# Fitting a minibinder to an acidic face of a DUF6985 protein

The surface this binder covers is a patch of strands and loops, rich in aspartate and glutamate, with tyrosines and hydrophobic side chains scattered among the acids. It belongs to our target, a DUF6985 domain-containing protein from Corynebacterium.

Target sequence: MAEHIPGVGALTLDDYGEQITPKLSVPLLGKDVSFIVFDYDERHNDKIATCINNFRALPTDALNAATDAAFAYYRDFYAAVEDDEYTMEWMPKIAEPAQVWSHIQLGDDPMVEPGYDEDSPWHLILECECDWEEEHGLSIVFRNGAEITKVGPSDGLLEWGEGDRDASGDGLFRVPDYS

The 94-residue starting minibinder: RRRLPGGRVRVLPPDRLAGVPVLGLVLEMGEEAFRATVEYLFLGKPYTVTAEMPPFKPPGEPFTPEEEAAFTAAVLRHLRKQYRRKLKKLRAAQ

Predicted complex (target, then binder):
């Protein structure tokens, strides 16, 4: 199925069966990448194109806004596993927030998907690896491809719940309220 | 798969669901959280992913078919991302 998104290009299938764009320049990532478009519907062409092209317009230092949240995620995981001798043998020791980025491997296949309801913007998800959490990695989510809404484990969330406690001071990393 | 007020909907899997070999899908659509647990196969071994959607409606309001479909779609997207991630790691190790 040769779907086309004005302002983006034609969608094709990749080796995993997902629809992808042509390779497009992304200054934030320092390279040309294809975007994965989940659950494509031509009625949402404008939202999809906006999400993708907003992300492509982000300045190269846009991830600086995620630094405190990424570090808070590390600290929260560290605290949760600090009594596990096996895990602590390989756990990175990150002393300062800015050092967190040397322990993160940014993804090169950014994903876009619809929001929680029909009136919501699409979100861009950058799935990364990180040295402290192999099972879930690190997900950075951008509402409308522009505003970071979530930094944390890859768990399918685009935005945090209202009851989730702010753990980074900026609301970008939260912990669920289990009480 | 239909919504049940305050109840649990269990969807029995096909052999493949969104391109992933699924063993089971359990949907918990309660008043305080929408949660799914998906068991799937990767290289013949079982794995589990859990996805949650935060509550967005007052207690006691039944979920519409549209809300259930949106949650199901989000769960399947998360499963596809996790399956893709495992495939990429397998490929990198070869």
């Amino acid at each position: 199925m040769a779907e086309h998104i004005p302002g983006v290009g034609a969608l094709t299938l990749d080796d995993y069966g997902e629809q992808i764009t042509p390779k497009l320049s992304v200054p934030l990532l320092g390279k040309d990448v294809s975007f994965i478009v989940f659950d494509y519907d031509e009625r949402h062409n404008d939202k999809i194109a906006t999400c993708i092209n907003n992300f492509r317009a982000l300045p190269t230092d846009a991830l600086n806004a995620a630094t405190d949240a990424a570090f808070a995620y590390y600290r929260d995981f560290y605290a949760a596993v600090e009594d596990d001798e096996y895990t602590m043998e390989w756990m990175p020791k990150i002393a300062e927030p800015a050092q967190v980025w040397s322990h993160i491997q940014l993804g090169d296949d950014p994903m876009v998907e619809p929001g929680y309801d029909e009136d919501s913007p699409w979100h861009l998800i950058l799935e990364c690896e990180c040295d402290w959490e192999e099972e879930h990695g690190l997900s950075i989510v951008f509402r409308n491809g522009a505003e970071i809404t979530k930094v944390g484990p890859s768990d399918g969330l685009l935005e945090w719940g209202e009851g989730d406690r702010d753990a980074s001071g900026d609301g970008l990393f939260r912990v669920p309220d289990y009480s | 798969r239909r919504r049940l007020p305050g109840g649990r909907v269990r969807v029995l899997p096909p052999d493949r669901l969104a391109g992933v070999p699924v063993l089971g899908l359990v949907l918990e659509m309660g008043e305080e959280a929408f949660r799914a647990t998906v068991e799937y196969l990767f290289l013949g071994k079982p794995y589990t992913v859990t996805a949650e959607m935060p509550p967005f409606k007052p207690p006691g309001e039944p979920f519409t078919p549209e809300e259930e479909a949106a949650f199901t779609a989000a769960v399947l997207r998360h499963l596809r991302k996790q399956y893709r991630r495992k495939l990429k790691k397998l490929r990198a190790a070869q």

The binder meets this surface mainly through a helix bearing arginines and lysines. Each variant makes substitutions in the working design, meaning the best one so far. All structures and outcomes here are computed predictions, and none comes from an assay.

## 1. R77->N and R80->W

On the binder helix, R77 forms salt bridges with target D39 and E113, and R80 with target E18 and D39. Both lie against target F38. Do R77->N and R80->W leave the target more firmly bound?

Result: No, far less firmly, by prediction.

The model finds no convincing placement for the binder. Losing two positive charges beside these acids is the likely cause, though their effects cannot be separated.

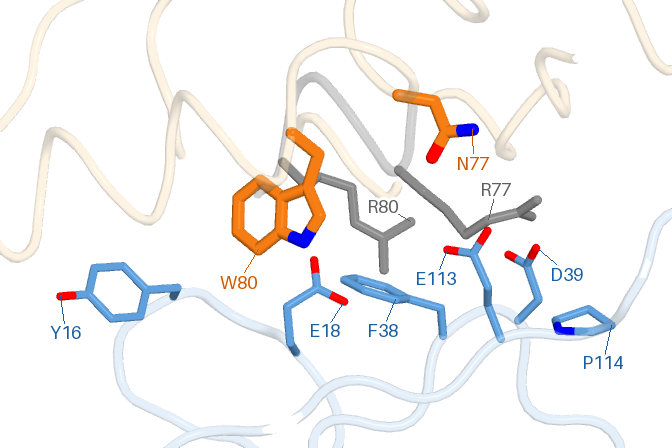
R77->N and R80->W near target E18, F38, D39 and E113, with old side chains gray, new ones orange and target residues blue. Only one of the repeated predictions is pictured each time, with dashes for its possible hydrogen bonds; a bond that most other predictions lack is treated as absent in the text.

## 2. R77->P

Besides its salt bridges, binder R77 rests against target F38 and P114. What does R77->P alone do to affinity?

Result: It sharply lowers predicted affinity.

Proline only grazes target D39, and binder M53 leaves target Y116, although binder Q82 gains a hydrogen bond to the target S154 backbone. Proline removes the charge and probably also strains the helix.

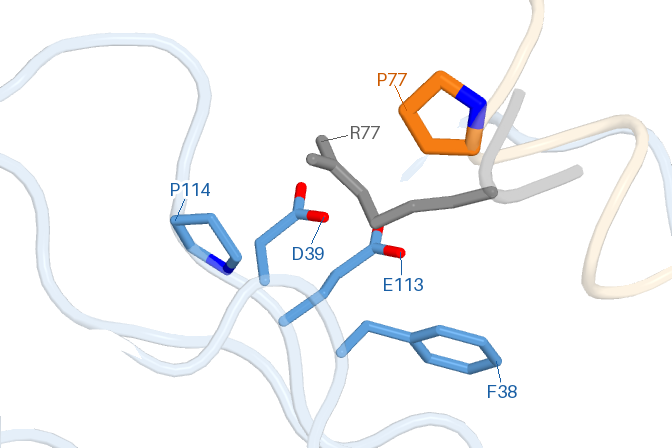
R77->P near target F38, D39, E113 and P114.

## 3. F34->W and A74->L

Neither F34, on the binder's third strand, nor A74, on its helix, touches the target consistently. Are F34->W and A74->L beneficial for engagement?

Result: Yes, predicted binding improves, and both enter the working design.

L74 reaches target Y116, and binder M53 gains target L157, while binder K89 loses a hydrogen bond to the target E134 backbone. Leucine against an aromatic ring is a plausible gain, but W34, still without a lasting contact, may contribute indirectly.

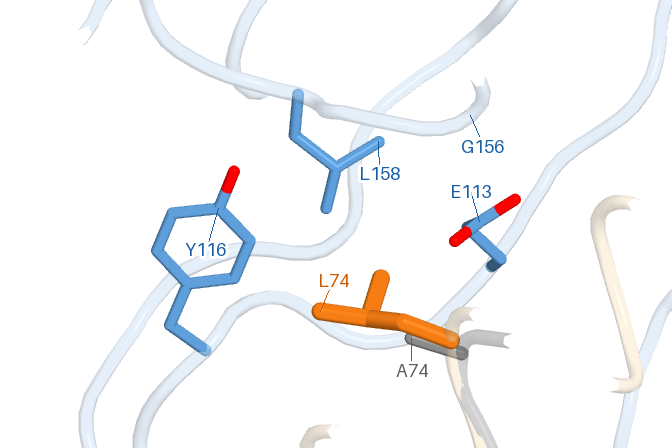
A74->L near target E113, Y116, G156 and L158.

## 4. R77->F and L87->R

Binder R77 pairs with target D39 and E113, while L87, farther along the helix, leans on target Y16. Is the target held more firmly with R77->F and L87->R?

Result: No, the predicted hold is much weaker.

No reliable bound arrangement emerges. Phenylalanine supplies bulk but cannot pair with acids, which suggests that charge matters at 77. The change at 87 may add to the damage.

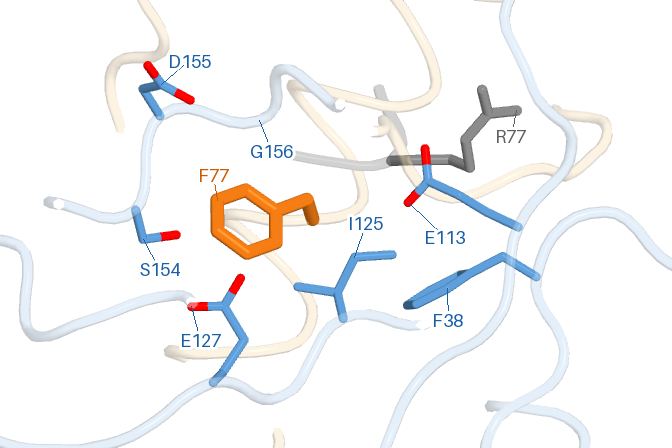
R77->F, overlaid on the earlier design's pose, near target F38, E113 and E127.

## 5. A70->L

A70, on the binder helix, makes no lasting contact with the target. How does A70->L affect affinity?

Result: Predicted affinity is about unchanged, so the working design keeps alanine.

The leucine does reach target Y116. Binder L74 already touches that ring, so a second contact may add little.

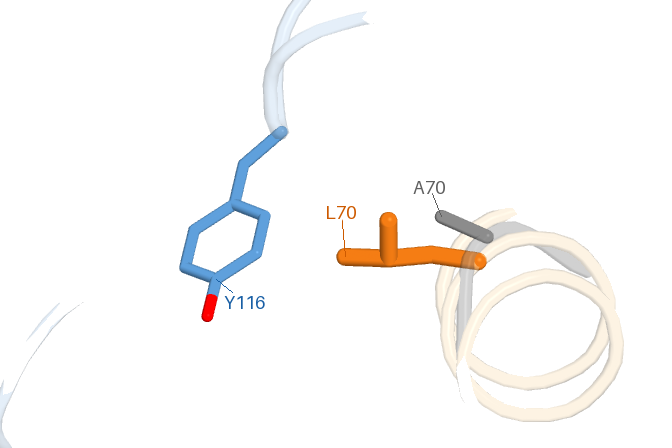
A70->L beside target Y116.

## 6. M53->R and H78->S

M53, on the binder's fourth strand, lies against target G156 and L157, and H78, on its helix, against target D155 and G156. Do M53->R and H78->S help engagement?

Result: No, the pair is essentially inconsequential in the prediction and is not kept.

R53 forms a salt bridge with target D117, and both touches target Y116 and hydrogen-bonds to its backbone. Binder P54 also meets Y116, while the short S78 hardly reaches its neighbors. The gains may simply offset the lost packing.

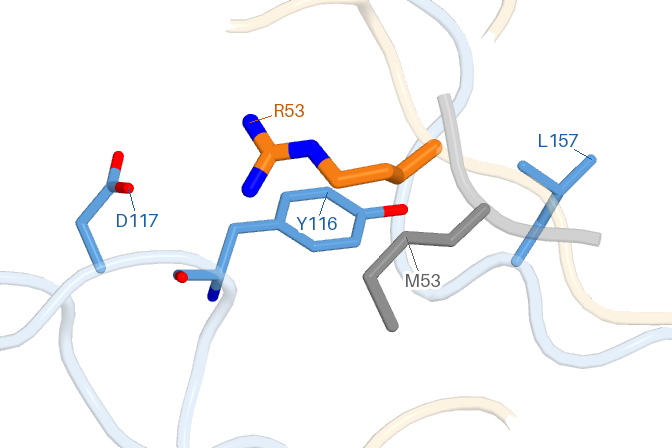
M53->R near target Y116, D117 and L157, with the old binder overlaid on the new pose.

## 7. R91->A

Near the end of the binder helix, R91 touches target Y16 and hydrogen-bonds to the target D15 backbone. Does R91->A tighten binding?

Result: No, the target is predicted to be bound about as firmly, and R91 stays.

Alanine keeps neither contact. Interactions at the edge of an interface compete with water, which may explain why these count for little.

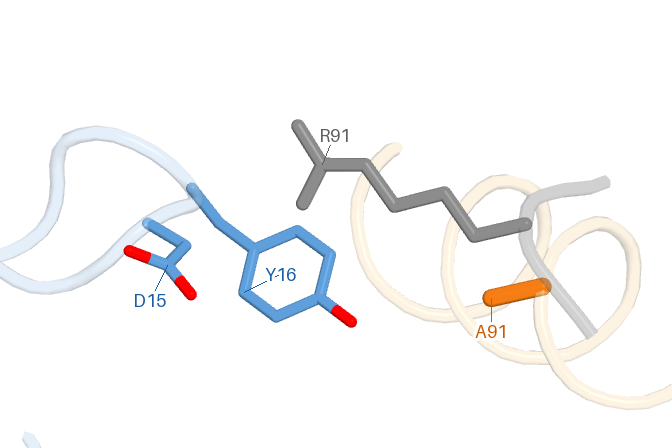
R91->A beside target D15 and Y16.

## 8. K81->M and K88->F

On the binder helix, K81 lies across target F38 and M111 and pairs with E113. Binder K88 lies on target Y16 and pairs with D108 and D109. What do K81->M and K88->F do to affinity?

Result: They lower computed affinity greatly.

The binder docks differently, with M81 on target D155 and F88 on target E127, C128 and E129. Lysine offers both a hydrocarbon stem and a charged tip, and losing the tips probably removes anchors that position the helix.

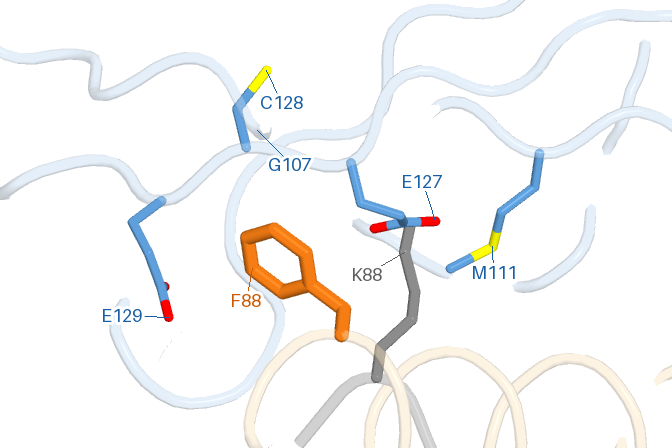
K88->F near target E127, C128 and E129, with the old binder overlaid on the new pose.

## 9. G7->A and A70->L

Binder G7, in a loop, and A70, on the helix, both lack a regular partner on the target. Can G7->A with A70->L be called beneficial?

Result: Yes, modelled binding improves, and both join the working design.

L70 again meets target Y116, while A7 stays out of the interface. Since A70->L alone was neutral, G7->A appears to make the difference, alone or in combination. The contacts don't explain it, though replacing glycine may stiffen the loop.

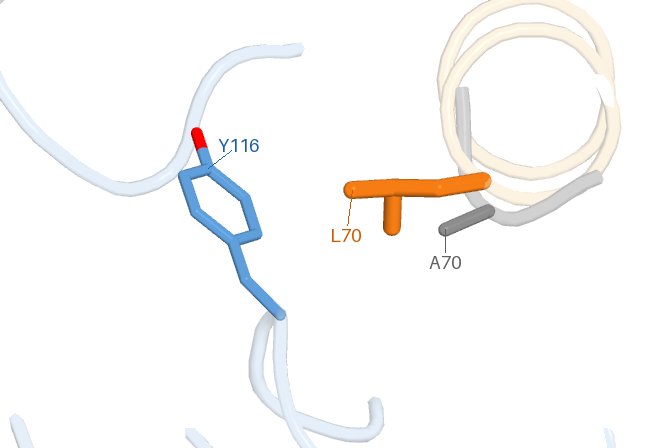
A70->L next to target Y116.

## 10. R84->A

R84, on the binder helix, bridges target D14 and D109 and rests against target Y16 and I36. Does R84->A give a firmer grip?

Result: No, the predicted grip is far weaker.

Alanine retains only Y16. Binder R91 loses its hydrogen bond to target D15, although binder H78 gains target S154. A methyl group probably leaves this acidic spot short of a polar partner.

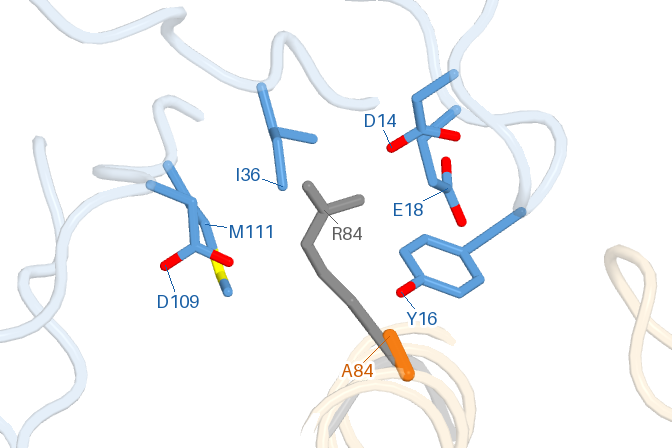
R84->A among target D14, Y16, I36 and D109.

## 11. P14->V

P14 sits in a binder loop with no persistent target contact. What happens to affinity with P14->V?

Result: Predicted affinity rises, and the working design takes V14.

Valine makes no lasting contact either, but binder F56 now meets target L157. Replacing proline may let the binder settle a little differently, though the contacts show no direct link.

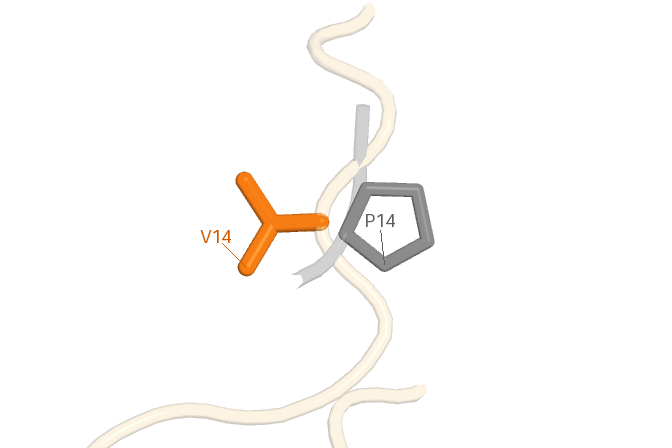
P14->V, with no target residue close enough to draw.

## 12. K81->R and R91->K

Binder K81 contacts target F38, M111 and E113, and binder R91 contacts target D15 and Y16. Do the charge-preserving helix substitutions K81->R and R91->K benefit engagement?

Result: No, they are predicted to be strongly detrimental.

R81 pairs with target E113 and E127 and moves onto I125 and G156, while K91 pairs with target D15. The binder shifts, pulling its M53 and P54 off target L157 and its A18 off target Y16. Because 91 tolerated alanine earlier, the bulkier arginine at 81 is the likelier culprit.

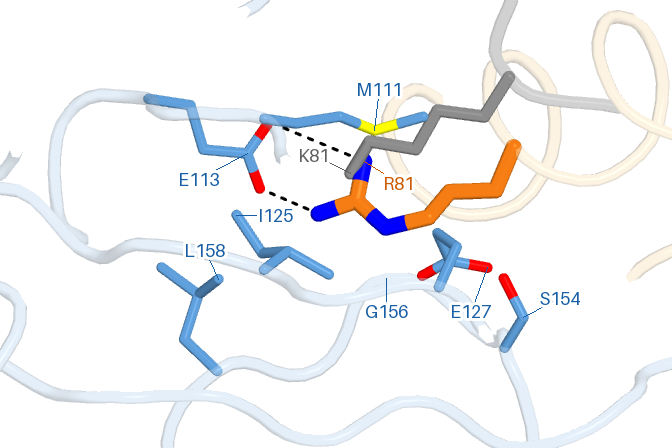
K81->R near target M111, E113, I125 and E127.

## 13. M53->L and L70->A

In the binder, strand residue M53 covers target G156 and L157, and helix residue L70 touches target Y116. Is the complex tighter with M53->L and L70->A?

Result: No, it is predicted to be much looser.

L53 only brushes the target loop, and A70 loses Y116. Binder F56 also leaves target L157, and binder Q82 loses its hydrogen bond to target S154. Branched leucine may lack the reach of methionine or the arginine tolerated earlier, but either substitution could be responsible.

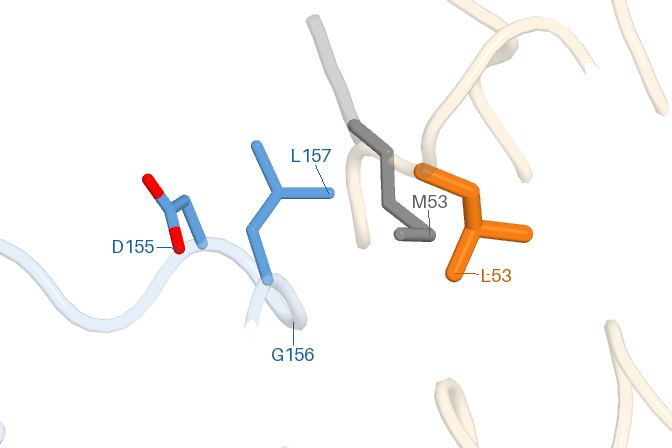
M53->L beside target D155, G156 and L157.

## 14. P54->R

P54, in a binder loop, nestles against target D155 and L157. What does P54->R do to affinity?

Result: It lowers modelled affinity steeply.

R54 finds a salt bridge with target D164, and binder R1 another with target D177. But the binder shifts, taking its M53 and F56 off target L157 and its A18 off target Y16. The new charge pairs apparently cannot repay that lost packing.

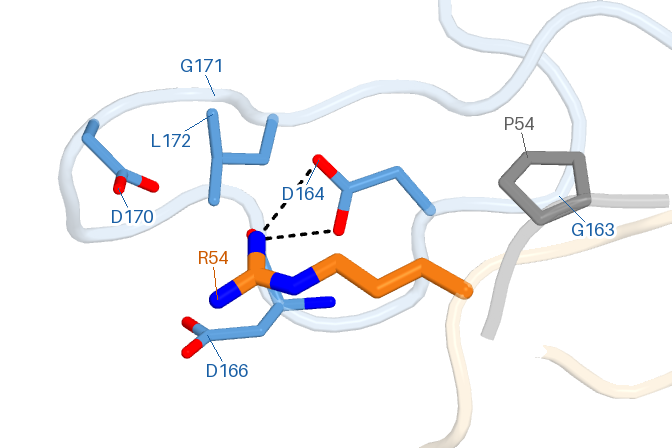
P54->R near target G163, D164 and D166, with the old binder overlaid on the new pose.

## 15. L74->A and R84->N

On the binder helix, L74 touches target Y116, and R84 pairs with target D14 and D109. Are L74->A and R84->N good for engagement?

Result: No, they make little predicted difference and are not adopted.

A74 still touches Y116, although binder L70 loses it, and binder F56 and K88 lose packing too. N84 keeps target Y16 and hydrogen-bonds to target E18, while binder H78 gains a hydrogen bond to the target D155 backbone. Given how poorly alanine fared at 84, a neutral polar group may be enough there, at least alongside A74.

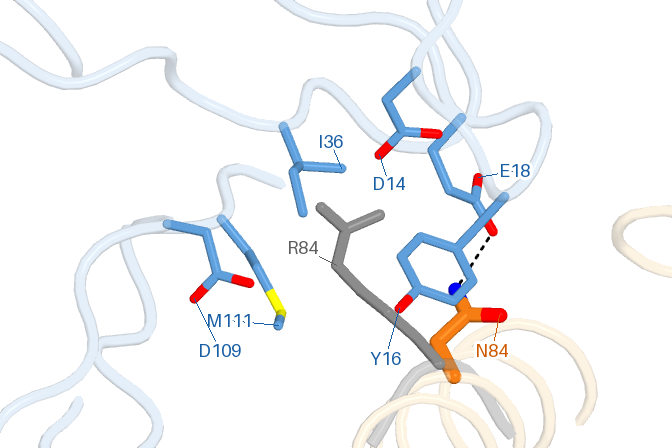
R84->N among target D14, Y16, E18 and D109.

## What this target wants

The best design is variant 11, which carries G7->A, P14->V, F34->W, A70->L and A74->L and is predicted to bind far better than the start.

Its sequence: RRRLPGARVRVLPVDRLAGVPVLGLVLEMGEEAWRATVEYLFLGKPYTVTAEMPPFKPPGEPFTPEEEALFTALVLRHLRKQYRRKLKKLRAAQ

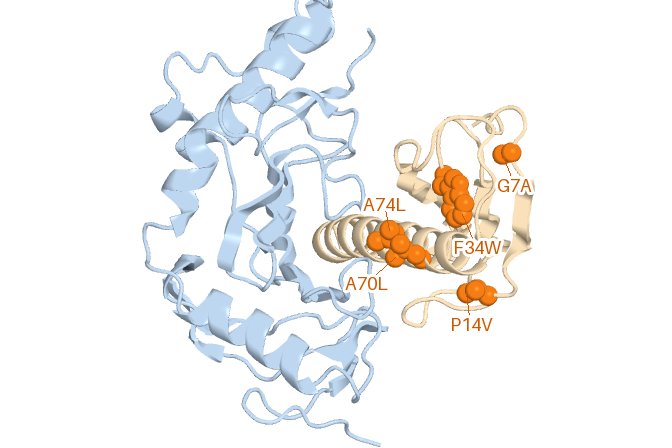
The final complex, with the target pale blue, the binder pale orange and side chains that differ from the start as orange spheres.

The predictions favor a helix whose long, basic side chains lie across target F38 and Y16 and end at nearby acids. Binder R77 and K81 have the best support, while R80 and K88 make similar contacts but were changed only alongside them. Position 84 appears to need a polar partner for the target's acids, whereas 91 can lose its contacts at little cost.

Beside these charges, the predictions favor hydrophobic packing: a long side chain at binder 53, with P54 and F56, around target L157. Leucines at binder 70 and 74 cover target Y116, though neither is shown to be essential. Away from the interface, alanine at binder 7 and valine at 14 seem to help indirectly.

The predictions disfavor proline or loss of charge at 77, hydrophobic replacement of both lysines at 81 and 88, and alanine at 84. They also warn against adding salt bridges at the price of pulling the binder off target L157.